# Mutations in a minibinder against a Gemmatimonadales CoA-binding protein

The target was a CoA-binding protein from a Gemmatimonadales bacterium.

Target sequence: MARWAPVPPDRSRLAEILRSAHRIAVVGLSRKPERPSHGVAAYLQRAGYTIIPVHPVAGVTLGERVHPDLRSAAAGGPIDIVNIFRRSEHVPALLDAMLEVNPALVWMQQGIRHSDVARRLEAAGIAVVMDRCLAVDHQFLGS

Starting binder sequence: MLEFIYKFLKQNSQFFKDEEGFLRAMQTYNKYLAGISDEEFKKYEKIIKKLIKKAMKKRRKKQ

Modelled complex:
């Protein structure tokens, strides 16, 4: 039986993915400026990424139309990175859409981990990072 | 390295919900960037918690 454990990409590989990425879907992006999801997405937007908010409540966040799900977000073009701000128990509901969208990277933010979902994504060739902050790593990867 | 990582995360404290989030980030990034094991990190945890408490208090005043 093959051992199923997530293996985060090294710094060199992450830097390459982040440099080549253009569109980041942020799942669970809050419209409240004080929430970490909003600050992280705003940072990434200022860094030059197109932010695609994904949230069940319609509207506009950071000047971008909010999409109800990942499939809707992908209709406007490829999603290079899926950045997840949903609690760990809600991550499995995203798996089928993430496999279909086929990003280069799925990034689960601080406190969000799901080993089984990570294993399945990696088996499909999708890099996974869990329990880290994309905005923090983005800043470190420029050194 | 501990001080460098602390100063860096302090400048990015808006990405952490609360003191626990900041502490978790310290543990994660010290392991990731400096190779500090969870066991070794525990030796510094009390000092780090005091620094984080001070940093988060300052953040609230600036907001």
């Amino acid at each position: 039986m093959a051992r199923w454990a997530p293996v985060p990409p090294d710094r060199s590989r992450l830097a390459e993915i982040l440099r080549s990425a253009h569109r980041i879907a942020v799942v669970g992006l809050s419209r409240k400026p004080e929430r970490p999801s909003h600050g992280v997405a705003a940072y990434l937007q200022r860094a030059g990424y197109t932010i695609i908010p994904v949230h069940p409540v319609a509207g506009v966040t950071l000047g971008e139309r909010v999409h109800p799900d990942l499939r809707s977000a992908a209709a406007g073009g490829p999603i290079d990175i899926v950045n997840i701000f949903r609690r760990s128990e809600h991550v499995p509901a995203l798996l089928d859409a993430m496999l279909e969208v086929n990003p280069a990277l799925v990034w689960m933010q601080q406190g969000i981990r799901h080993s089984d979902v990570a294993r399945r994504l990696e088996a499909a060739g999708i890099a996974v990072v869990m329990d880290r902050c994309l905005a923090v790593d983005h800043q470190f990867l420029g050194s | 390295m501990l001080e460098f990582i602390y100063k860096f995360l302090k400048q990015n404290s808006q990405f952490f919900k609360d003191e626990e989030g900041f502490l978790r980030a310290m543990q994660t990034y010290n392991k990731y960037l400096a190779g500090i094991s969870d066991e070794e990190f525990k030796k510094y945890e009390k000092i780090i918690k005091k620094l984080i408490k001070k940093a988060m208090k300052k953040r609230r005043k600036k907001q």

Every structure and binding outcome described here was predicted by computation, not measured.

## 1. Round with Y32E

Y32E was predicted to stabilize the complex. In the binder's second helix, Tyr32 had rested against target Arg132, whereas Glu32 formed a salt bridge with it. Pairing opposite charges probably outweighed the loss of the ring and of some packing by the binder's first helix. The variant became the parent sequence.

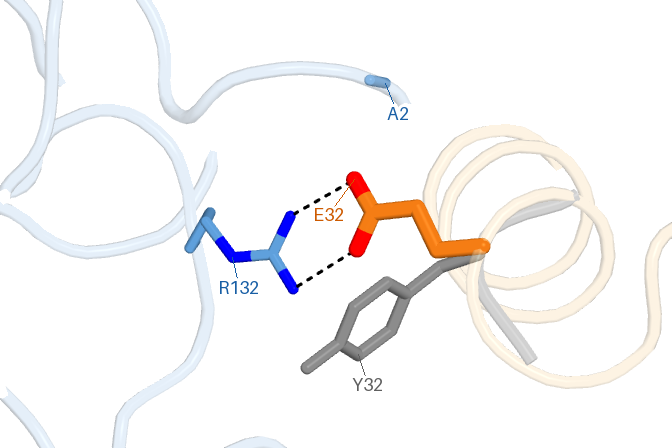
Y32E near target Ala2 and Arg132, with the old binder overlaid on the new pose, the old side chain in gray, the new one in orange and target residues in blue. Only one of the repeated predictions is pictured each time, with dashes for its possible hydrogen bonds; some don't hold up in repeat predictions, and the text doesn't count them.

## 2. Round with F15S

F15S was predicted to destabilize the complex severely. Phe15, in the loop after the binder's first helix, had nestled among target Gly39, Val40, Tyr43, Cys133 and Ala135. With serine, no reliable binding pose emerged, suggesting that a small polar side chain could not fill this largely nonpolar pocket.

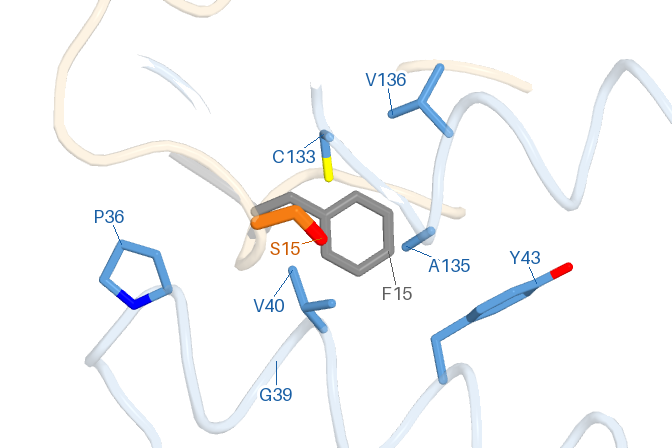
F15S with target Gly39, Val40, Tyr43, Cys133 and Ala135.

## 3. Round with E32F

The prediction for E32F was a less stable complex. Binder Phe32 lay against target Pro6 and gave up the salt bridge to Arg132. As with the original tyrosine, an aromatic ring appeared to offer less here than a negative charge, and Glu32 was retained.

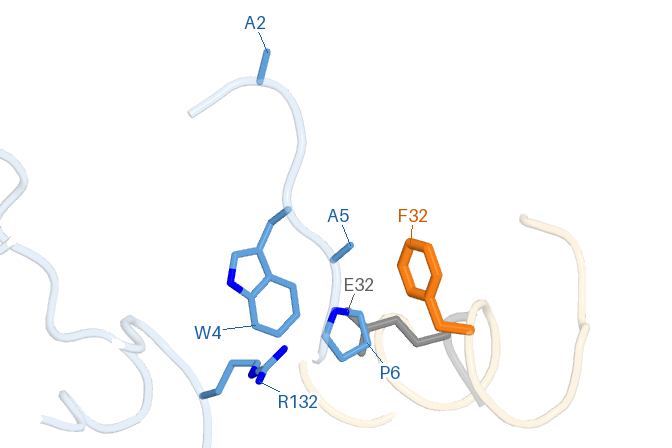
E32F with target Trp4, Pro6 and Arg132.

## 4. Round with Y29M

Y29M was also predicted to destabilize the complex. Tyr29, in the binder's second helix, had packed against target Arg132, Val136 and Asp137 while hydrogen bonding to Asp137 and the Cys133 backbone. Met29 touched only target Phe140, which probably could not compensate for the lost polar contacts. The mutation was dropped.

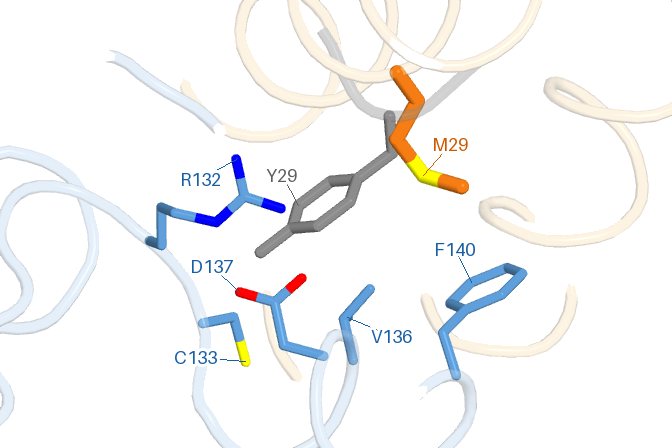
Y29M with target Arg132, Cys133, Val136, Asp137 and Phe140.

## 5. Round with T28Y + Y29E + E32M

Together, T28Y + Y29E + E32M were predicted to destabilize the complex greatly, and the binder could not be placed with confidence. Its Thr28 had only grazed target Arg132, but the other mutations removed the hydrogen-bonding Tyr29 and the salt-bridging Glu32. Glu29 might also have been repelled by target Asp137, although the individual effects could not be separated.

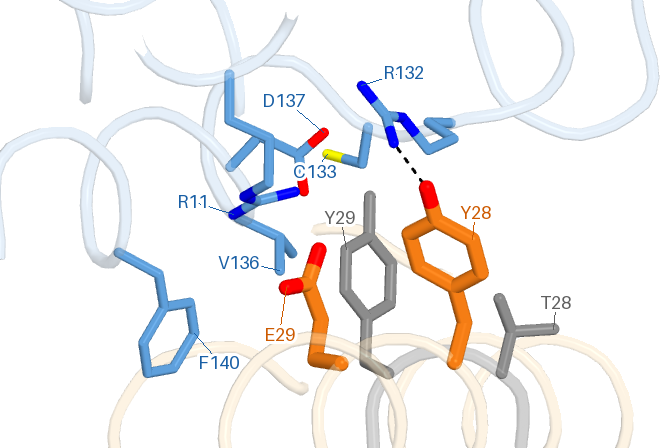
Y29E and T28Y with target Arg11, Arg132, Asp137 and Phe140.

## 6. Round with G21Q

G21Q yielded a complex predicted to be more stable. Gly21, in the binder's second helix, had hydrogen bonded to target Gln110 through its own backbone. Gln21 packed against that residue and hydrogen bonded to the target backbone there. The added contact surface, and perhaps glutamine's greater helix propensity, could explain the gain. This variant became the parent sequence.

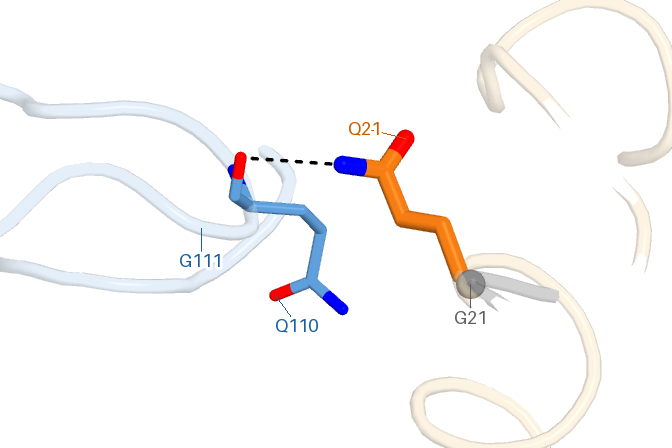
G21Q with target Gln110 and Gly111.

## 7. Round with F15V

A large destabilization was predicted for F15V. Binder Val15 still reached target Val40 and Cys133, but not Gly39, Tyr43 or Ala135, and binder Gln21 lost its hydrogen bond to the Gln110 backbone. Alongside the serine result, this suggested that the pocket needed bulk as well as hydrophobicity. Phe15 stayed.

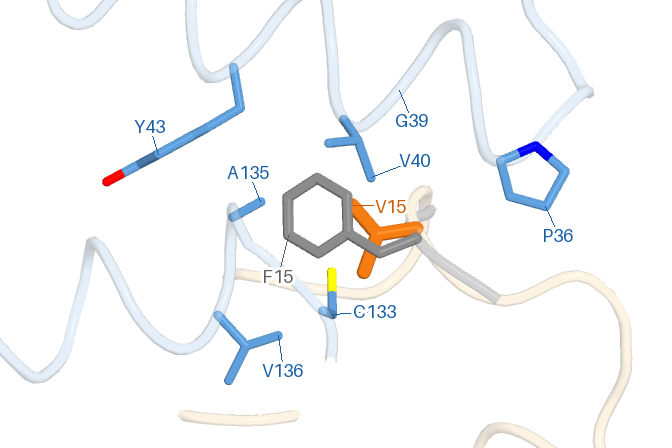
F15V with target Gly39, Val40, Tyr43, Cys133 and Ala135.

## 8. Round with T28R + L33E + R59W

T28R + L33E + R59W was predicted to stabilize the complex substantially. In the binder's second helix, Arg28 went well beyond threonine's marginal contact with target Arg132. It packed against that residue despite their shared charge, and formed a salt bridge and a backbone hydrogen bond with target Asp131. Glu33 kept leucine's contact with target Phe140 and added a salt bridge to target Arg11. In the third helix, Trp59 only brushed target Pro33 and Glu34, much as arginine had brushed Glu34.

Elsewhere, binder Phe15 gained contact with target Val136, and binder Tyr29 exchanged its hydrogen bond to the Cys133 backbone for one to Arg132. The new charge pairs offered a plausible explanation, but no mutation was tested alone. All three entered the parent sequence.

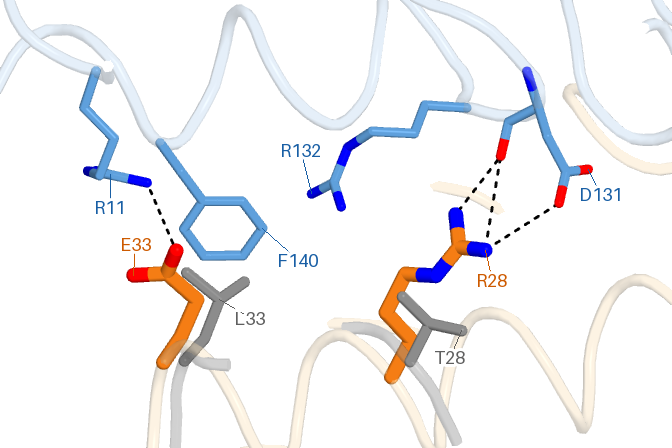
T28R and L33E with target Arg11, Asp131, Arg132 and Phe140.

## 9. Round with Q63L

Q63L left the predicted stability essentially unchanged. At the binder's C-terminus, glutamine had touched target Glu34, and leucine touched Pro33 as well. Extra packing at a probably mobile chain end seemed to matter little, and the mutation was not kept.

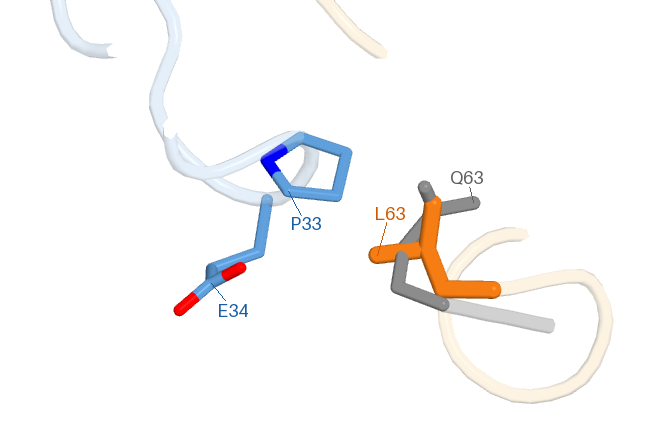
Q63L with target Pro33 and Glu34.

## 10. Round with Y29F

Y29F was predicted to destabilize the complex markedly. Without the hydroxyl, binder residue 29 lost its hydrogen bonds to target Arg132 and Asp137 and packed only against Phe140. Binder Arg28 also left target Asp131 for Asp137. The hydroxyl thus appeared to hold both the ring and its neighbor in position, and Tyr29 was retained.

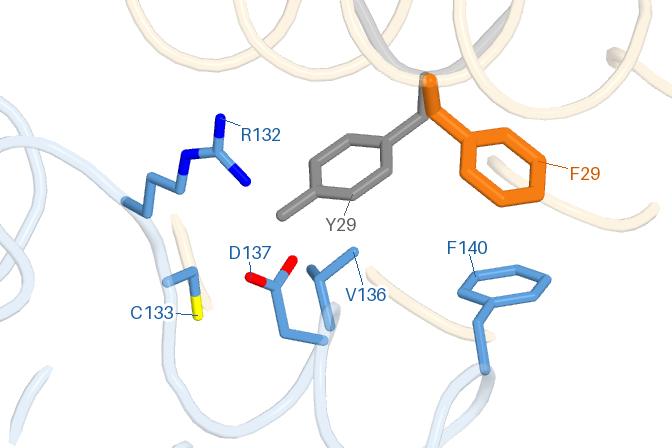
Y29F with target Arg132, Val136, Asp137 and Phe140.

## 11. Round with F16D + Q21R + E33D

The combination F16D + Q21R + E33D was predicted to be strongly destabilizing and gave no trustworthy pose. In the parent sequence, the loop residue Phe16 and the helical Gln21 had both leaned on target Gln110, while Glu33 had engaged target Arg11 and Phe140. Charges beside Gln110 or the shorter reach of Asp33 might have been responsible, alone or together.

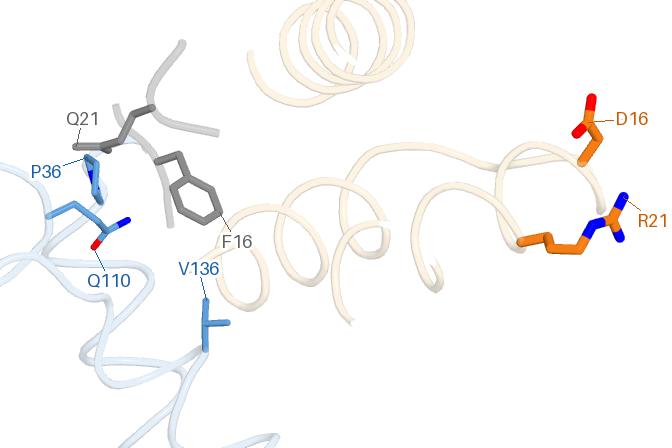
F16D and Q21R, overlaid on the parent's pose, with target Pro36, Gln110 and Val136.

## 12. Round with K17I + Q21R + E33M

For K17I + Q21R + E33M, the complex was again predicted to be far less stable, with no dependable pose. Lys17, in the binder's loop, had scarcely contacted target Pro36. Met33 could not form a salt bridge with target Arg11, and Arg21 may have fitted poorly against target Gln110. Q21R was shared with the previous round, but its own effect remained unknown.

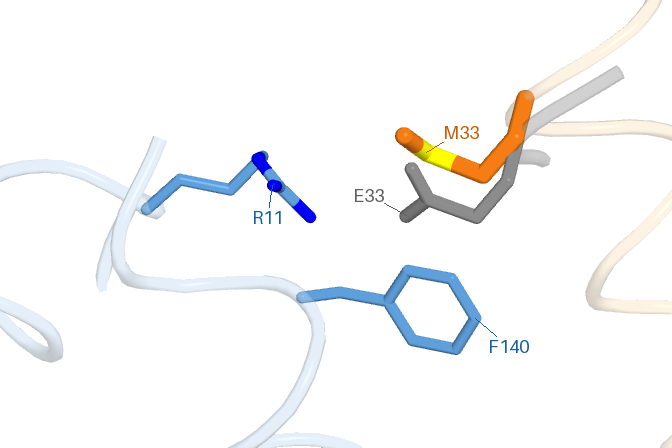
E33M, overlaid on the parent's pose, with target Arg11 and Phe140.

## 13. Round with F16L

F16L was predicted to destabilize the complex considerably. Binder Leu16 preserved phenylalanine's contact with target Gln110 and even added Val136, so the local contacts did not explain the result. Farther away, binder Arg28 switched from target Asp131 to Asp137, and binder Phe4 lost target Phe140, hinting at a shift across the interface. The parent sequence was kept.

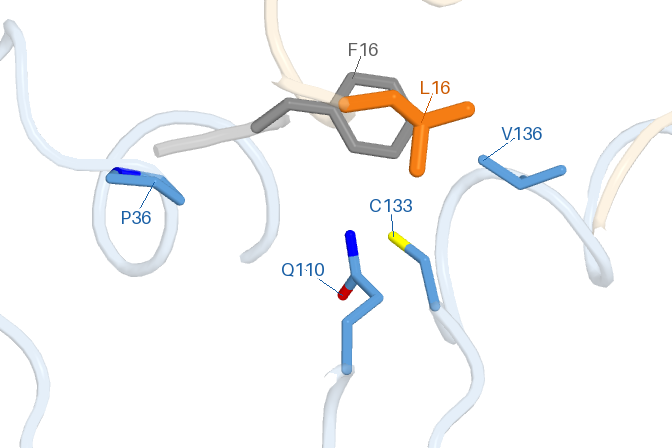
F16L with target Pro36, Gln110, Cys133 and Val136.

## 14. Round with F16A

Predicted stability fell sharply with F16A, and no convincing pose was found. Alanine removed the ring that had lain against target Gln110. The size of the effect suggested that binder Phe16 might also support the loop carrying Phe15.

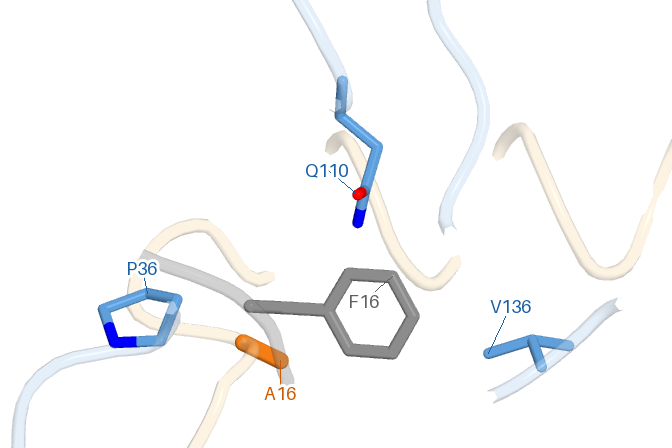
F16A, overlaid on the parent's pose, with target Pro36, Gln110 and Val136.

## 15. Round with Y29L

Y29L was predicted to destabilize the complex heavily. Binder Leu29 packed against target Val136 and Phe140 but lost tyrosine's hydrogen bonds to Arg132 and Asp137. A new salt bridge between binder Arg24 and target Asp131 apparently did not compensate. As with methionine and phenylalanine, nonpolar packing alone seemed insufficient, and Tyr29 stayed.

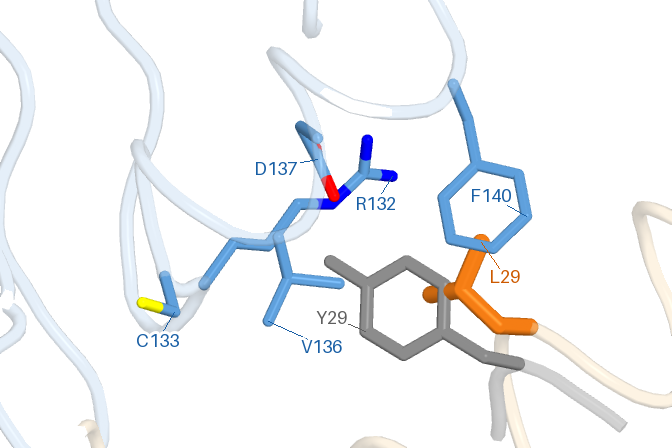
Y29L with target Arg132, Val136, Asp137 and Phe140.

## 16. Round with F16I

With F16I, a major destabilization was predicted. Binder Ile16 still touched target Gln110, but the neighboring Gln14 and Phe15 lost contact with target Gly39 and Val136, respectively. Binder Arg28 also lost its hydrogen bond to the target's Asp131 backbone. Like leucine and alanine, isoleucine seemed unable to seat the binder as the flat aromatic ring did, and it was not kept.

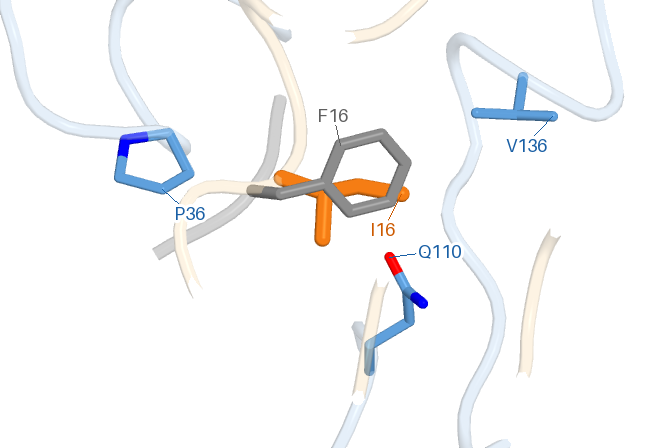
F16I with target Pro36, Gln110 and Val136.

## 17. Round with Y29R

Y29R was predicted to destabilize the complex, though less than Y29F or Y29L. Binder Arg29 formed a salt bridge with target Asp137 and kept the Phe140 contact, but lost tyrosine's hydrogen bond to Arg132 and its packing against Val136. It also brought positive charge close to target Arg11 and Arg132, and repulsion probably offset the new pairing. The parent sequence was retained.

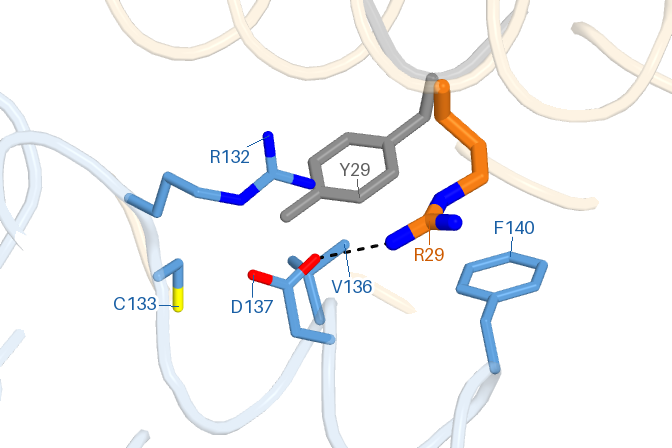
Y29R with target Arg132, Val136, Asp137 and Phe140.

## Final design and what the target favors

The best design came from round 8 and carried G21Q + T28R + Y32E + L33E + R59W. Its interface was modelled with confidence, and the complex was predicted to be far more stable than the starting one.

Final binder sequence: MLEFIYKFLKQNSQFFKDEEQFLRAMQRYNKEEAGISDEEFKKYEKIIKKLIKKAMKKWRKKQ

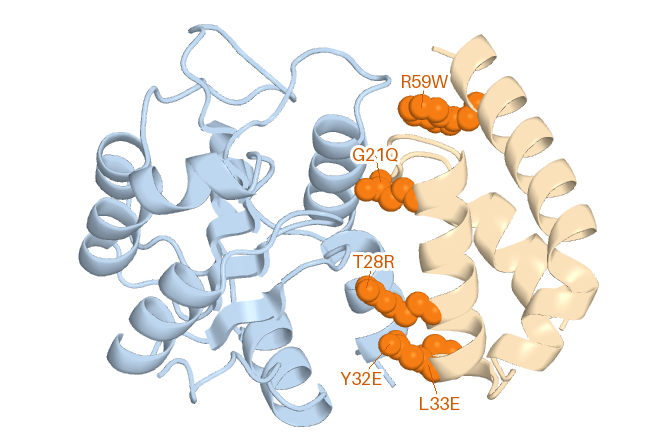
The final complex, with the target in pale blue, the binder in pale orange and side chains that differ from the start as orange spheres.

The predictions favored aromatic residues at three binder positions. Phe15 filled the pocket formed by target Gly39, Val40, Tyr43, Cys133, Ala135 and Val136. Phe16 lay against target Gln110, where Gln21 was also preferred to glycine. Tyr29 combined ring packing with hydrogen bonds to target Arg132 and Asp137. The binder's Phe4, Phe8 and Asn12 covered target Phe140, Val136 and Gln139 but were never varied.

Around this core, the predictions favored complementary charges on the binder's second helix: Glu32 opposite target Arg132 and, with support only from a combined mutation, Arg28 opposite Asp131 and Glu33 opposite Arg11. They disfavored smaller or aliphatic residues at binder positions 15 and 16, nonpolar or positively charged replacements for Tyr29, and an aromatic ring in place of Glu32. Added hydrophobic contact at the binder's C-terminus brought no predicted benefit.